Scientist: Which surface of the target does this minibinder cover?

Colleague: The target is a PepSY domain-containing protein from Thermoanaerobacterium, and the surface is its largely hydrophobic first helix and the strand that follows. Every structure and effect on binding here comes from computation, not experiment.

Scientist: The target sequence is: MLFLRQIQAISIVIYEGHTVKITSLHFNNIGRPLTVVNAIDSKGNKNIYFINQIHFFNPHLEYVVNSKDGISSEDAISIVNNNKLCDEIWKIELKHETTENPRKELVYWEILTNKYSSYPMIFIDFYTGKYKVIDKNGKVIKSNM

The 64-residue starting binder is: MKLKEYIKEFKELMMKGADREDAEEVAEELVEDLIEAETEEEFEEAEERFKEKLERLAERVRRR

A model of the two together, with the target as the first chain:
């Protein structure tokens, strides 16, 4: 089923995003099923597409950002290392969420530091590079936000 | 666009009981082709290969 999700995401990005090149994609099923697609559109913009796949046969484009507006995964890793936020990175994933009251679109790097517990978790804002470190109870234990 | 039509047909074959391993292999080949394609001609070739594999998959579904 992984590759069917990828085909669906690519089709959406090609037709809705006017894409001329897919450069990478990654499916993340921790929390909400999302496929994150990196692509270049017909105007030469390097975009990141968030494809919602909660309903396997009815995916849709949830959000799009221009990669130049934010930090790369390499930048996020550098922030972790320079600030000594953890000893080891287990997973790094780009995520999008819509908040309520007020409505905001959040785009952030989610970094899991332990393959058994996932905690502490590190969030780094895609646009600002500001971070917070959260323990298993949701308590912020380090932050520059 | 041809690819959207072929993806719809692929989904229908899966609902009709196409073999999962066969379907996964067909899907993987298309993903690899689309990621590596750099020209319109290469995209069209990927679409045609996918169509041909869908036809073989559909024949297997009818024969069961």
């Amino acid at each position: 089923m992984l590759f069917l999700r990828q085909i669906q995401a690519i089709s959406i990005v090609i037709y809705e995003g006017h894409t001329v090149k897919i450069t990478s994609l990654h499916f993340n099923n921790i929390g909400r099923p999302l496929t994150v697609v990196n692509a270049i559109d017909s105007k030469g913009n390097k975009n990141i597409y968030f494809i919602n796949q909660i309903h396997f046969f009815n995916p849709h484009l949830e959000y799009v950002v221009n990669s130049k507006d934010g930090i790369s995964s390499e930048d996020a890793i550098s922030i972790v290392n320079n600030n000594k936020l953890c000893d080891e990175i287990w997973k790094i994933e780009l995520k999008h969420e819509t908040t309520e009251n007020p409505r905001k679109e959040l785009v952030y790097w989610e970094i899991l530091t332990n393959k058994y517990s996932s905690y502490p978790m590190i969030f780094i804002d895609f646009y600002t590079g500001k971070y917070k470190v959260i323990d298993k109870n949701g308590k912020v234990i380090k932050s520059n936000m | 666009m041809k690819l959207k039509e072929y993806i719809k047909e692929f989904k229908e074959l899966m609902m009709k009981g196409a073999d999962r391993e066969d379907a996964e292999e067909v899907a993987e080949e298309l993903v690899e082709d689309l990621i590596e394609a750099e020209t319109e001609e290469e995209f069209e070739e990927a679409e045609e290969r996918f169509k041909e594999k869908l036809e073989r998959l559909a024949e297997r579904v009818r024969r069961r």

For the first step, assess whether Arg20His/Val31Ala damages binding to the target.

Colleague: It does; predicted binding suffers. Both positions lie in the binder's second helix. Alanine offers less hydrophobic surface than valine, but neither design is placed reliably on the target, so contacts cannot explain the result. The start remains the working design.

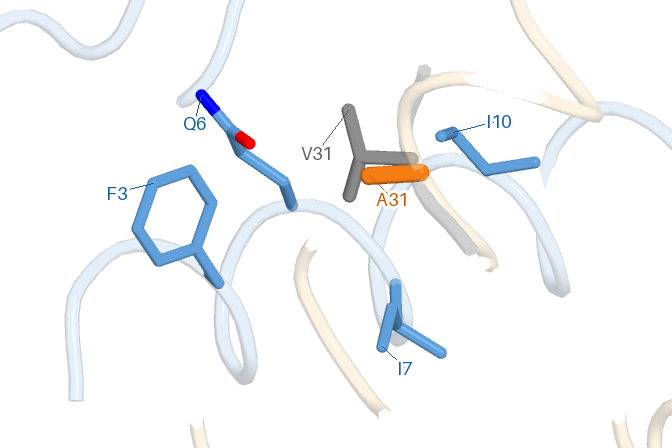
Val31Ala near target Phe3, Gln6, Ile7 and Ile10, with the old side chain gray, the new one orange and target residues blue. Here and below, any dashes link polar atoms that lie close in one sampled model; the description keeps to bonds found in a majority of the models.

Scientist: Does Lys4Gln/Lys11Leu confer improved recognition of the target?

Colleague: No; predicted recognition is about the same. Two positive charges leave the binder's first helix, and how it docks is still uncertain. Neither replacement is kept.

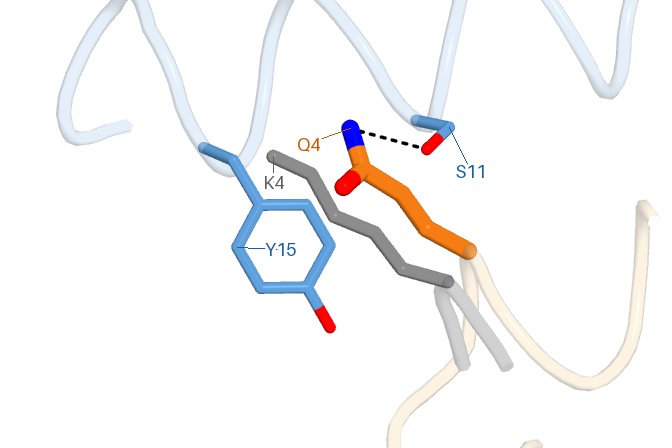
Lys4Gln beside target Ser11 and Tyr15.

Scientist: In your opinion, does Lys16Glu/Phe43Met push affinity up or down?

Colleague: Up, by the prediction, and this becomes the working design. The binder now has a credible placement, with Met43 in its third helix against target Ile14, while Glu16 in its first makes no consistent contact. Flexible methionine may fit better than a rigid ring, though the two replacements are not separated.

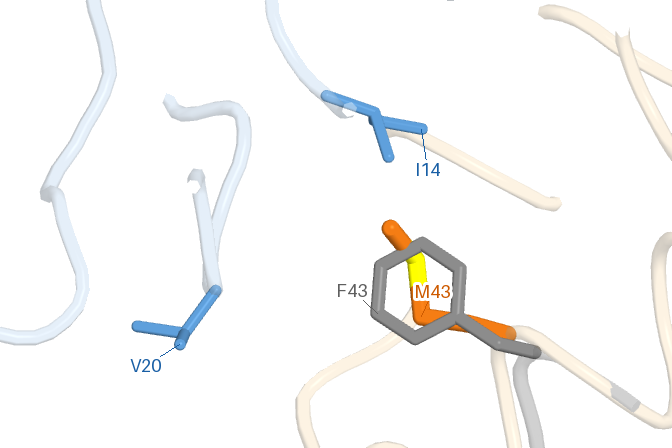
Phe43Met beside target Ile14 and Val20.

Scientist: Should Lys4Pro/Thr39Gly be considered a gain-of-binding variant?

Colleague: Yes, the predicted gain is large, and both replacements stay. Pro4 rests on target Tyr15, as lysine did. In a binder loop, where threonine had no lasting contact, Gly39 forms a hydrogen bond between its backbone and that of target Val20. Binder Glu38 also reaches target Lys21, and binder Met43 adds target Thr19 and Val20, although binder Ile35 leaves target Leu25. Glycine's conformational freedom may let the loop settle against the strand.

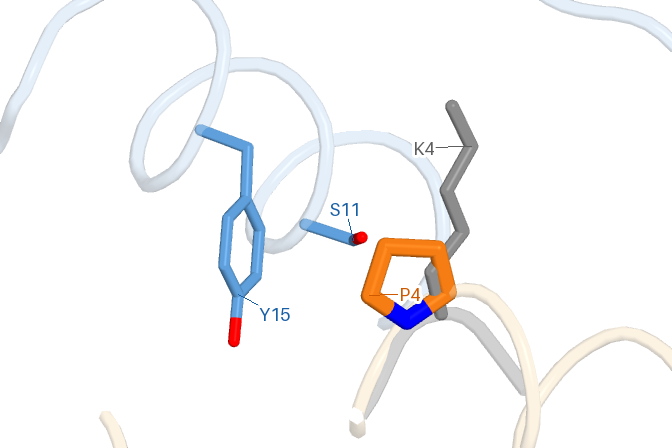
Lys4Pro beside target Ser11 and Tyr15.

Scientist: Would you expect Leu30Val to loosen the binder's hold?

Colleague: No, it tightens the modelled hold and is carried forward. Both side chains meet target Ile7 from the second helix, and binder Ala37 loses a backbone hydrogen bond to target Lys21, so the contacts do not account for the gain.

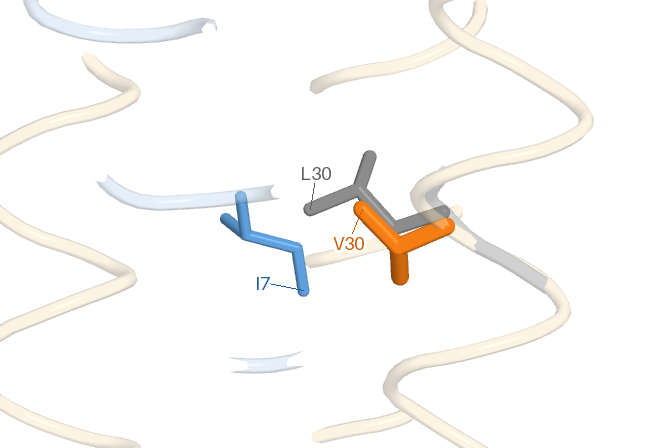
Leu30Val beside target Ile7.

Scientist: Can you tell me whether binding gets worse or better with Gly39Leu?

Colleague: Much worse, the prediction says, so glycine stays. The loop's backbone bond to target Val20 disappears, and binder Met43 loses target Thr19, Val20 and Lys21. Neither threonine nor leucine makes that bond, which suggests that the close approach needs a residue with no side chain.

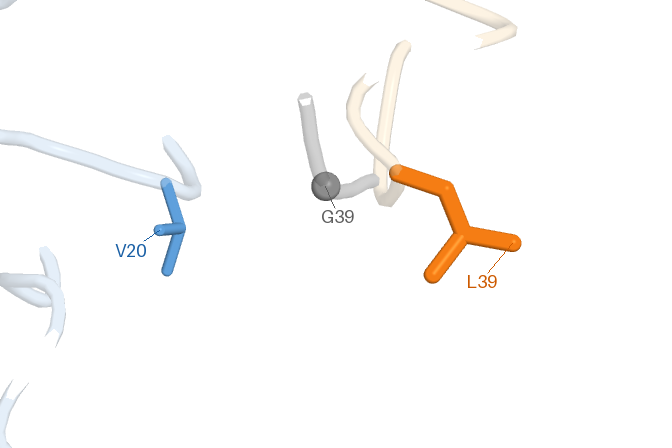
Gly39Leu beside target Val20.

Scientist: Assess whether Pro4Lys damages binding.

Colleague: It doesn't; computed binding is stable. Either residue lies against target Tyr15. Proline stays, but this reversal points to Gly39 as the source of the large gain when the two arrived together.

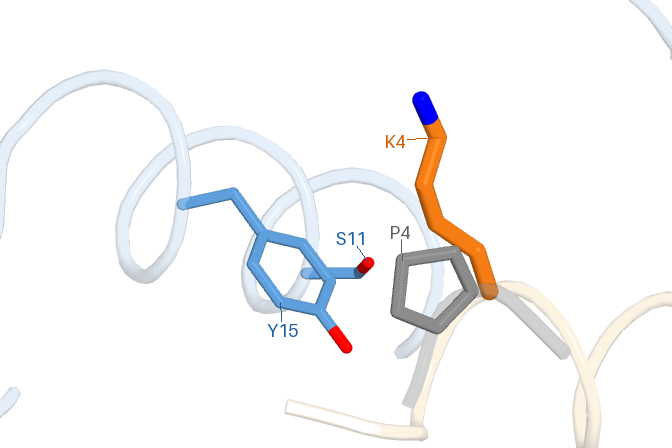
Pro4Lys beside target Ser11 and Tyr15.

Scientist: Does Glu24Trp/Met43Trp improve recognition?

Colleague: No, predicted recognition worsens, and the pair is dropped. In the second helix, position 24 trades a hydrogen bond to the backbone of target Met1 for packing against target Leu2 and Phe3. Trp43 keeps target Ile14 and adds Ile22, but gives up Thr19, Val20 and Lys21. Target Lys21 gains a backbone hydrogen bond from binder Glu36 and loses its salt bridge with binder Glu38. The bulky ring at 43 may disturb the fit along the strand, though either tryptophan could be responsible.

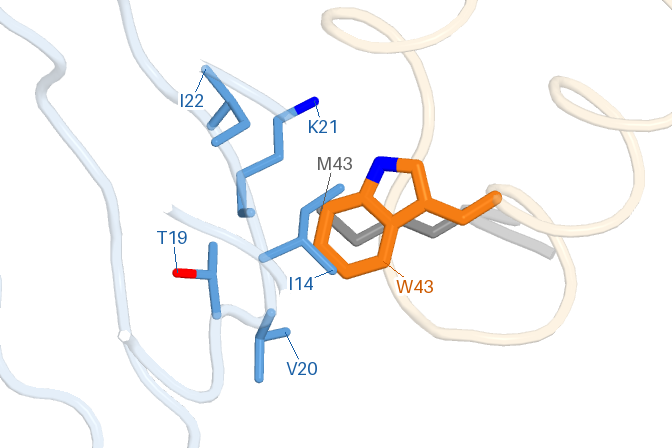
Met43Trp among target Ile14, Thr19, Val20, Lys21 and Ile22.

Scientist: Should Leu34Val/Met43Phe count as a gain-of-binding variant?

Colleague: No, it is predicted to lose heavily and is discarded. Leu34, in the second helix, lay against target Ile10, whereas valine only grazes target Lys21 and Ile22. Phe43 holds none of methionine's contacts. Contacts shift elsewhere too: binder Ala27 gains target Ile7, for example, while binder Met1 leaves target Tyr15 and the Glu38 salt bridge breaks. This again hints that rings suit position 43 poorly, but shortening residue 34 may matter as well.

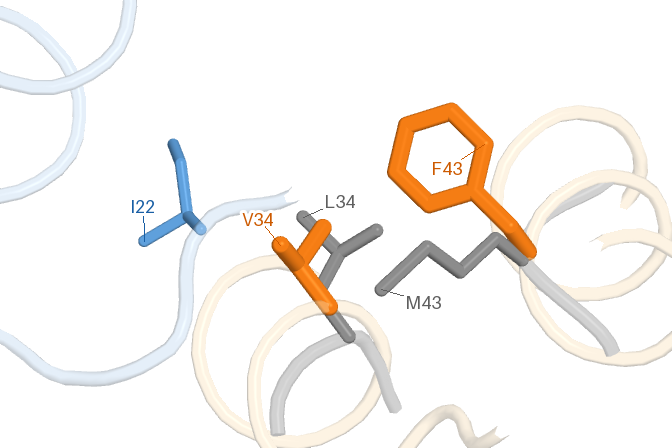
Met43Phe and Leu34Val near target Ile22, with the old binder laid onto the new pose.

Scientist: Would you expect Phe50Ser to loosen the hold?

Colleague: Yes, the modelled hold loosens greatly, so phenylalanine stays. Phe50, in the third helix, only brushes target Ile7, and serine makes no regular contact. Yet binder Met1 loses target Tyr15 and binder Met43 loses target Thr19 and Lys21, while new contacts form with target Ser11 and Phe3. The ring probably supports the binder's own core, keeping its helices aligned.

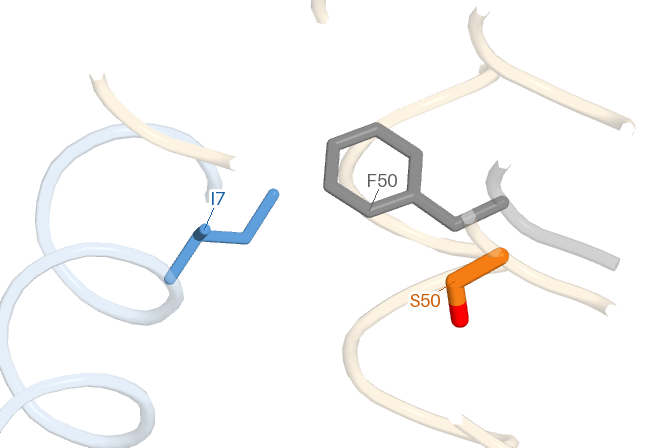
Phe50Ser near target Ile7.

Scientist: Does binding get worse or better with Glu38Asp?

Colleague: Better, according to the prediction, and it joins the working design. This loop residue still lies against target Lys21 but loses the salt bridge, while binder Ala37 regains its backbone hydrogen bond to that lysine. The shorter side chain may let the loop sit more comfortably.

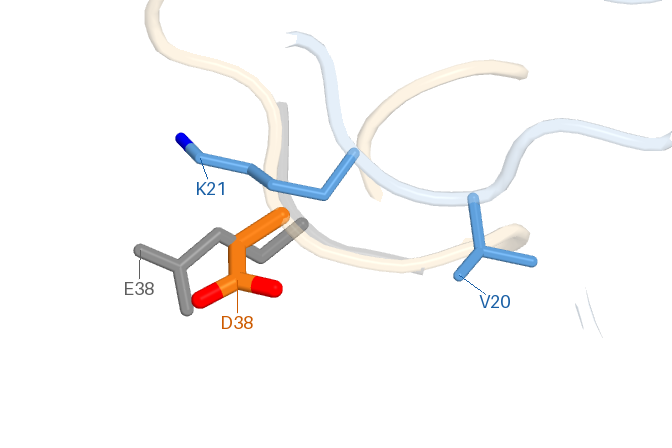
Glu38Asp beside target Val20 and Lys21.

Scientist: Assess whether Ala27Leu/Glu40Ala damages binding.

Colleague: It doesn't; predicted binding holds level. In the second helix, Leu27 extends alanine's contact with target Phe3 to Leu4 and Ile7. Position 40, in the third, skims target Val20 either way. The extra packing brings no evident benefit here, and the pair is not kept.

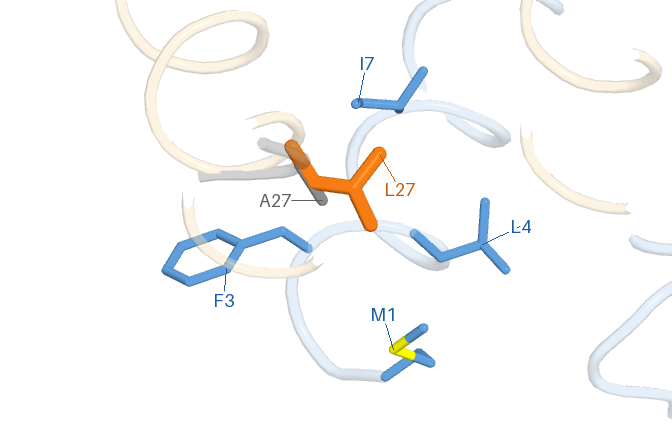
Ala27Leu among target Met1, Phe3, Leu4 and Ile7.

Scientist: Does Lys2Ile/Ile7Met/Lys11Arg/Ala27Leu confer improved recognition?

Colleague: No, computed recognition worsens sharply, and none is retained. Leu27 makes the same added contacts, and position 2 still hardly reaches target Tyr15. Also in the first helix, Met7 keeps target Ile7 but swaps Gln8 for Leu4, while Arg11 loses lysine's packing against target Leu4 and its hydrogen bond to Gln8. Letting go of target Gln8 is a plausible cause, though no replacement is isolated.

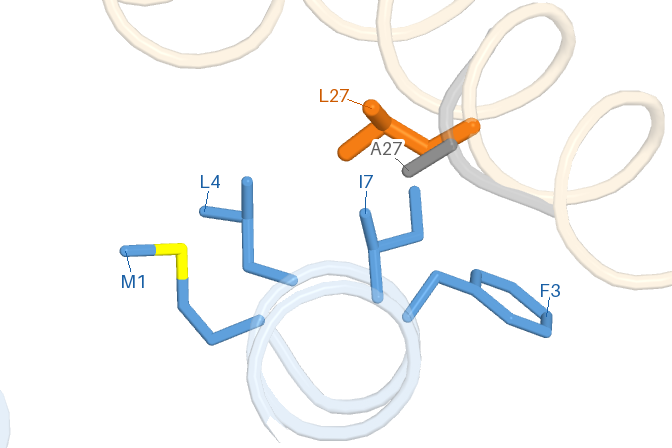
Ala27Leu, one of this step's replacements, with target Met1, Phe3, Leu4 and Ile7.

Scientist: What is your view: does Val31Leu push affinity up or down?

Colleague: Neither direction, it seems from the prediction, so it is not adopted. Both residues touch target Phe3, Gln6 and Ile7. Binder Leu34 gains target Ile7, but binder Ile35 and Ala37 lose backbone hydrogen bonds to target Lys21, and these effects may cancel.

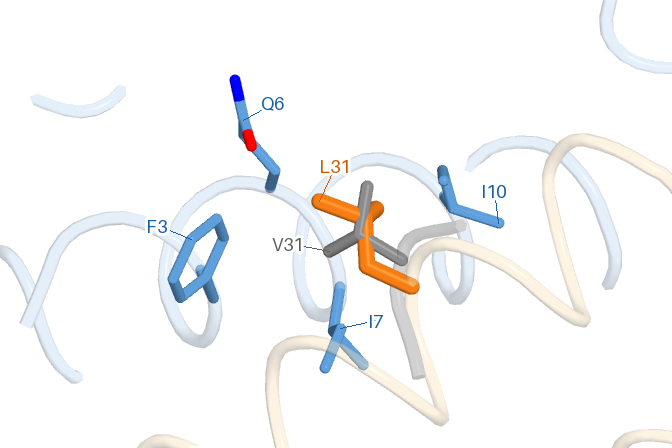
Val31Leu among target Phe3, Gln6, Ile7 and Ile10.

Scientist: Should the binder's Ile7Leu be considered a gain-of-binding variant?

Colleague: No, it loses predicted binding, and isoleucine stays. Leucine keeps target Ile7 and Gln8 and adds Leu4, while binder Lys11 gains packing against target Gln8. Those contacts do not explain a loss; perhaps isoleucine's shape, branched close to the backbone, fits better.

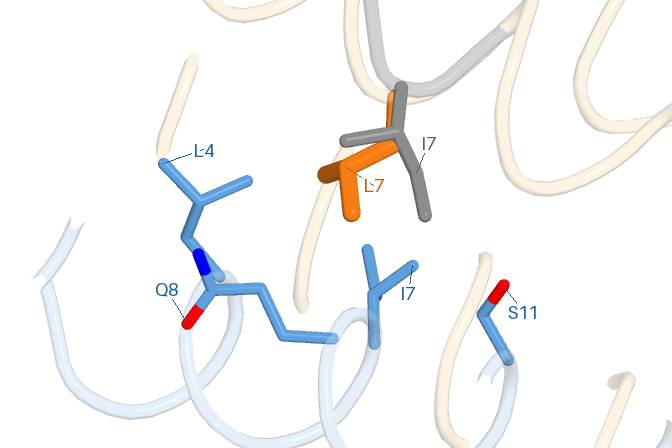
Binder Ile7Leu among target Leu4, Ile7, Gln8 and Ser11.

Scientist: Would you expect Ala27Leu/Val31Leu/Ile35Leu/Glu47Met to loosen the hold?

Colleague: No, it tightens the predicted hold, and all four enter the working design. Leu27 and Leu31 pack as in their earlier appearances. Late in the second helix, Leu35 exchanges a backbone hydrogen bond to target Lys21 for contact with Ile10 and Ile22. In the third, Met47 exchanges a hydrogen bond to target Tyr15 for contact with Ile14. Binder Leu34 gains target Ile7, while binder Ala37 loses its bond to target Lys21 and binder Met43 leaves target Thr19. Broader hydrophobic coverage may outweigh the lost bonds. Since Leu27 and Leu31 brought no gain earlier, positions 35 and 47, or the combination, seem the likelier source.

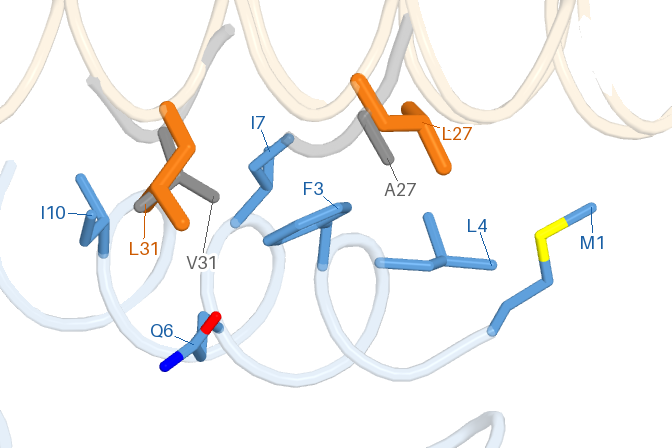
Val31Leu and Ala27Leu with target Met1, Phe3, Leu4, Gln6, Ile7 and Ile10.

Scientist: Can you tell me whether binding gets worse or better with Glu12Asp?

Colleague: Most likely neither, as modelled. Neither acid at this first-helix position engages the target consistently, and glutamate stays.

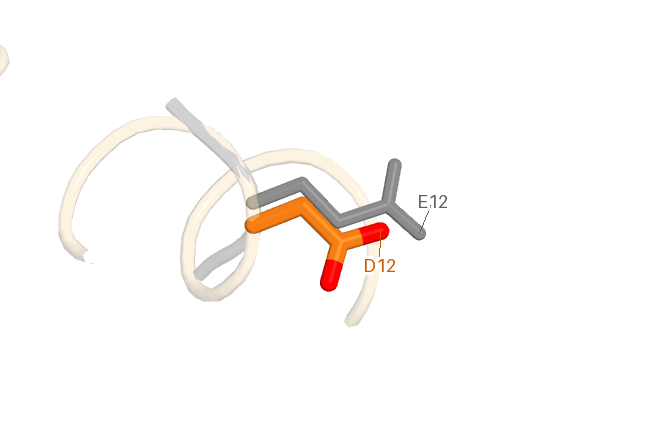
Glu12Asp, with no target residue close enough to be drawn.

Scientist: Assess whether Lys53Met damages binding.

Colleague: It doesn't; expected binding is stable. This third-helix position has no persistent target contact with either side chain. Binder Leu34 loses target Ile7 at no apparent cost, and the replacement is not kept.

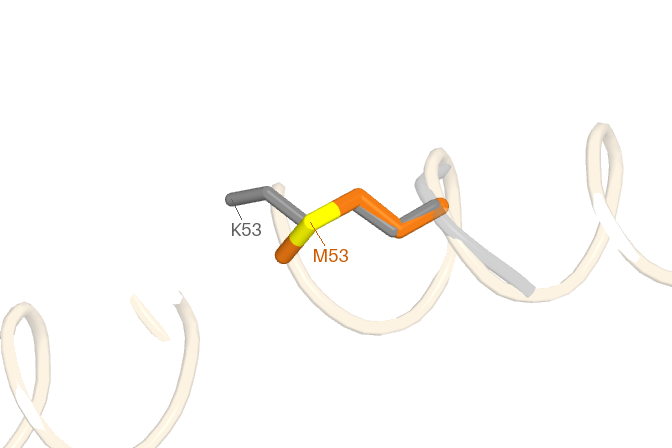
Lys53Met, with no target residue near enough to show.

Scientist: Which design comes out best overall?

Colleague: The working design, carrying Lys4Pro/Lys16Glu/Ala27Leu/Leu30Val/Val31Leu/Ile35Leu/Glu38Asp/Thr39Gly/Phe43Met/Glu47Met. It has a confidently modelled interface and is predicted to bind far better than the start.

Its sequence is: MKLPEYIKEFKELMMEGADREDAEEVLEEVLEDLLEADGEEEMEEAMERFKEKLERLAERVRRR

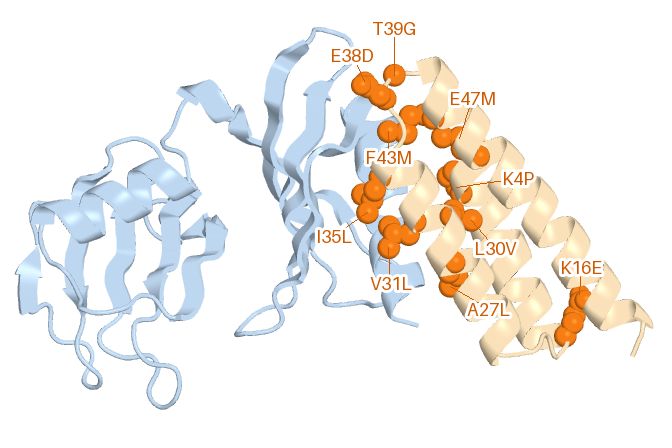
The whole final complex, with the target pale blue, the binder pale orange and side chains that differ from the start as orange spheres.

Scientist: What does this target want from a binder?

Colleague: The predictions favor aliphatic side chains along its helix. Binder Leu27, Val30, Leu31, Leu34 and Leu35 cover the patch around target Phe3, Ile7 and Ile10, and flexible Met43 and Met47 cover target Ile14. Binder Ile7 and Lys11 engage target Gln8, while the binder's first few residues meet target Tyr15. At the strand, the predictions favor binder Gly39 bonding to the backbone of target Val20, with the short Asp38 beside target Lys21. They also favor keeping binder Phe50, probably as internal support.

They disfavor leucine at binder positions 39 or 7 and serine at 50. Less certainly, because these came with other replacements, they also disfavor aromatic rings at 43, smaller residues at 31 or 34, and arginine at 11. Extra contacts alone do not guarantee better predicted binding.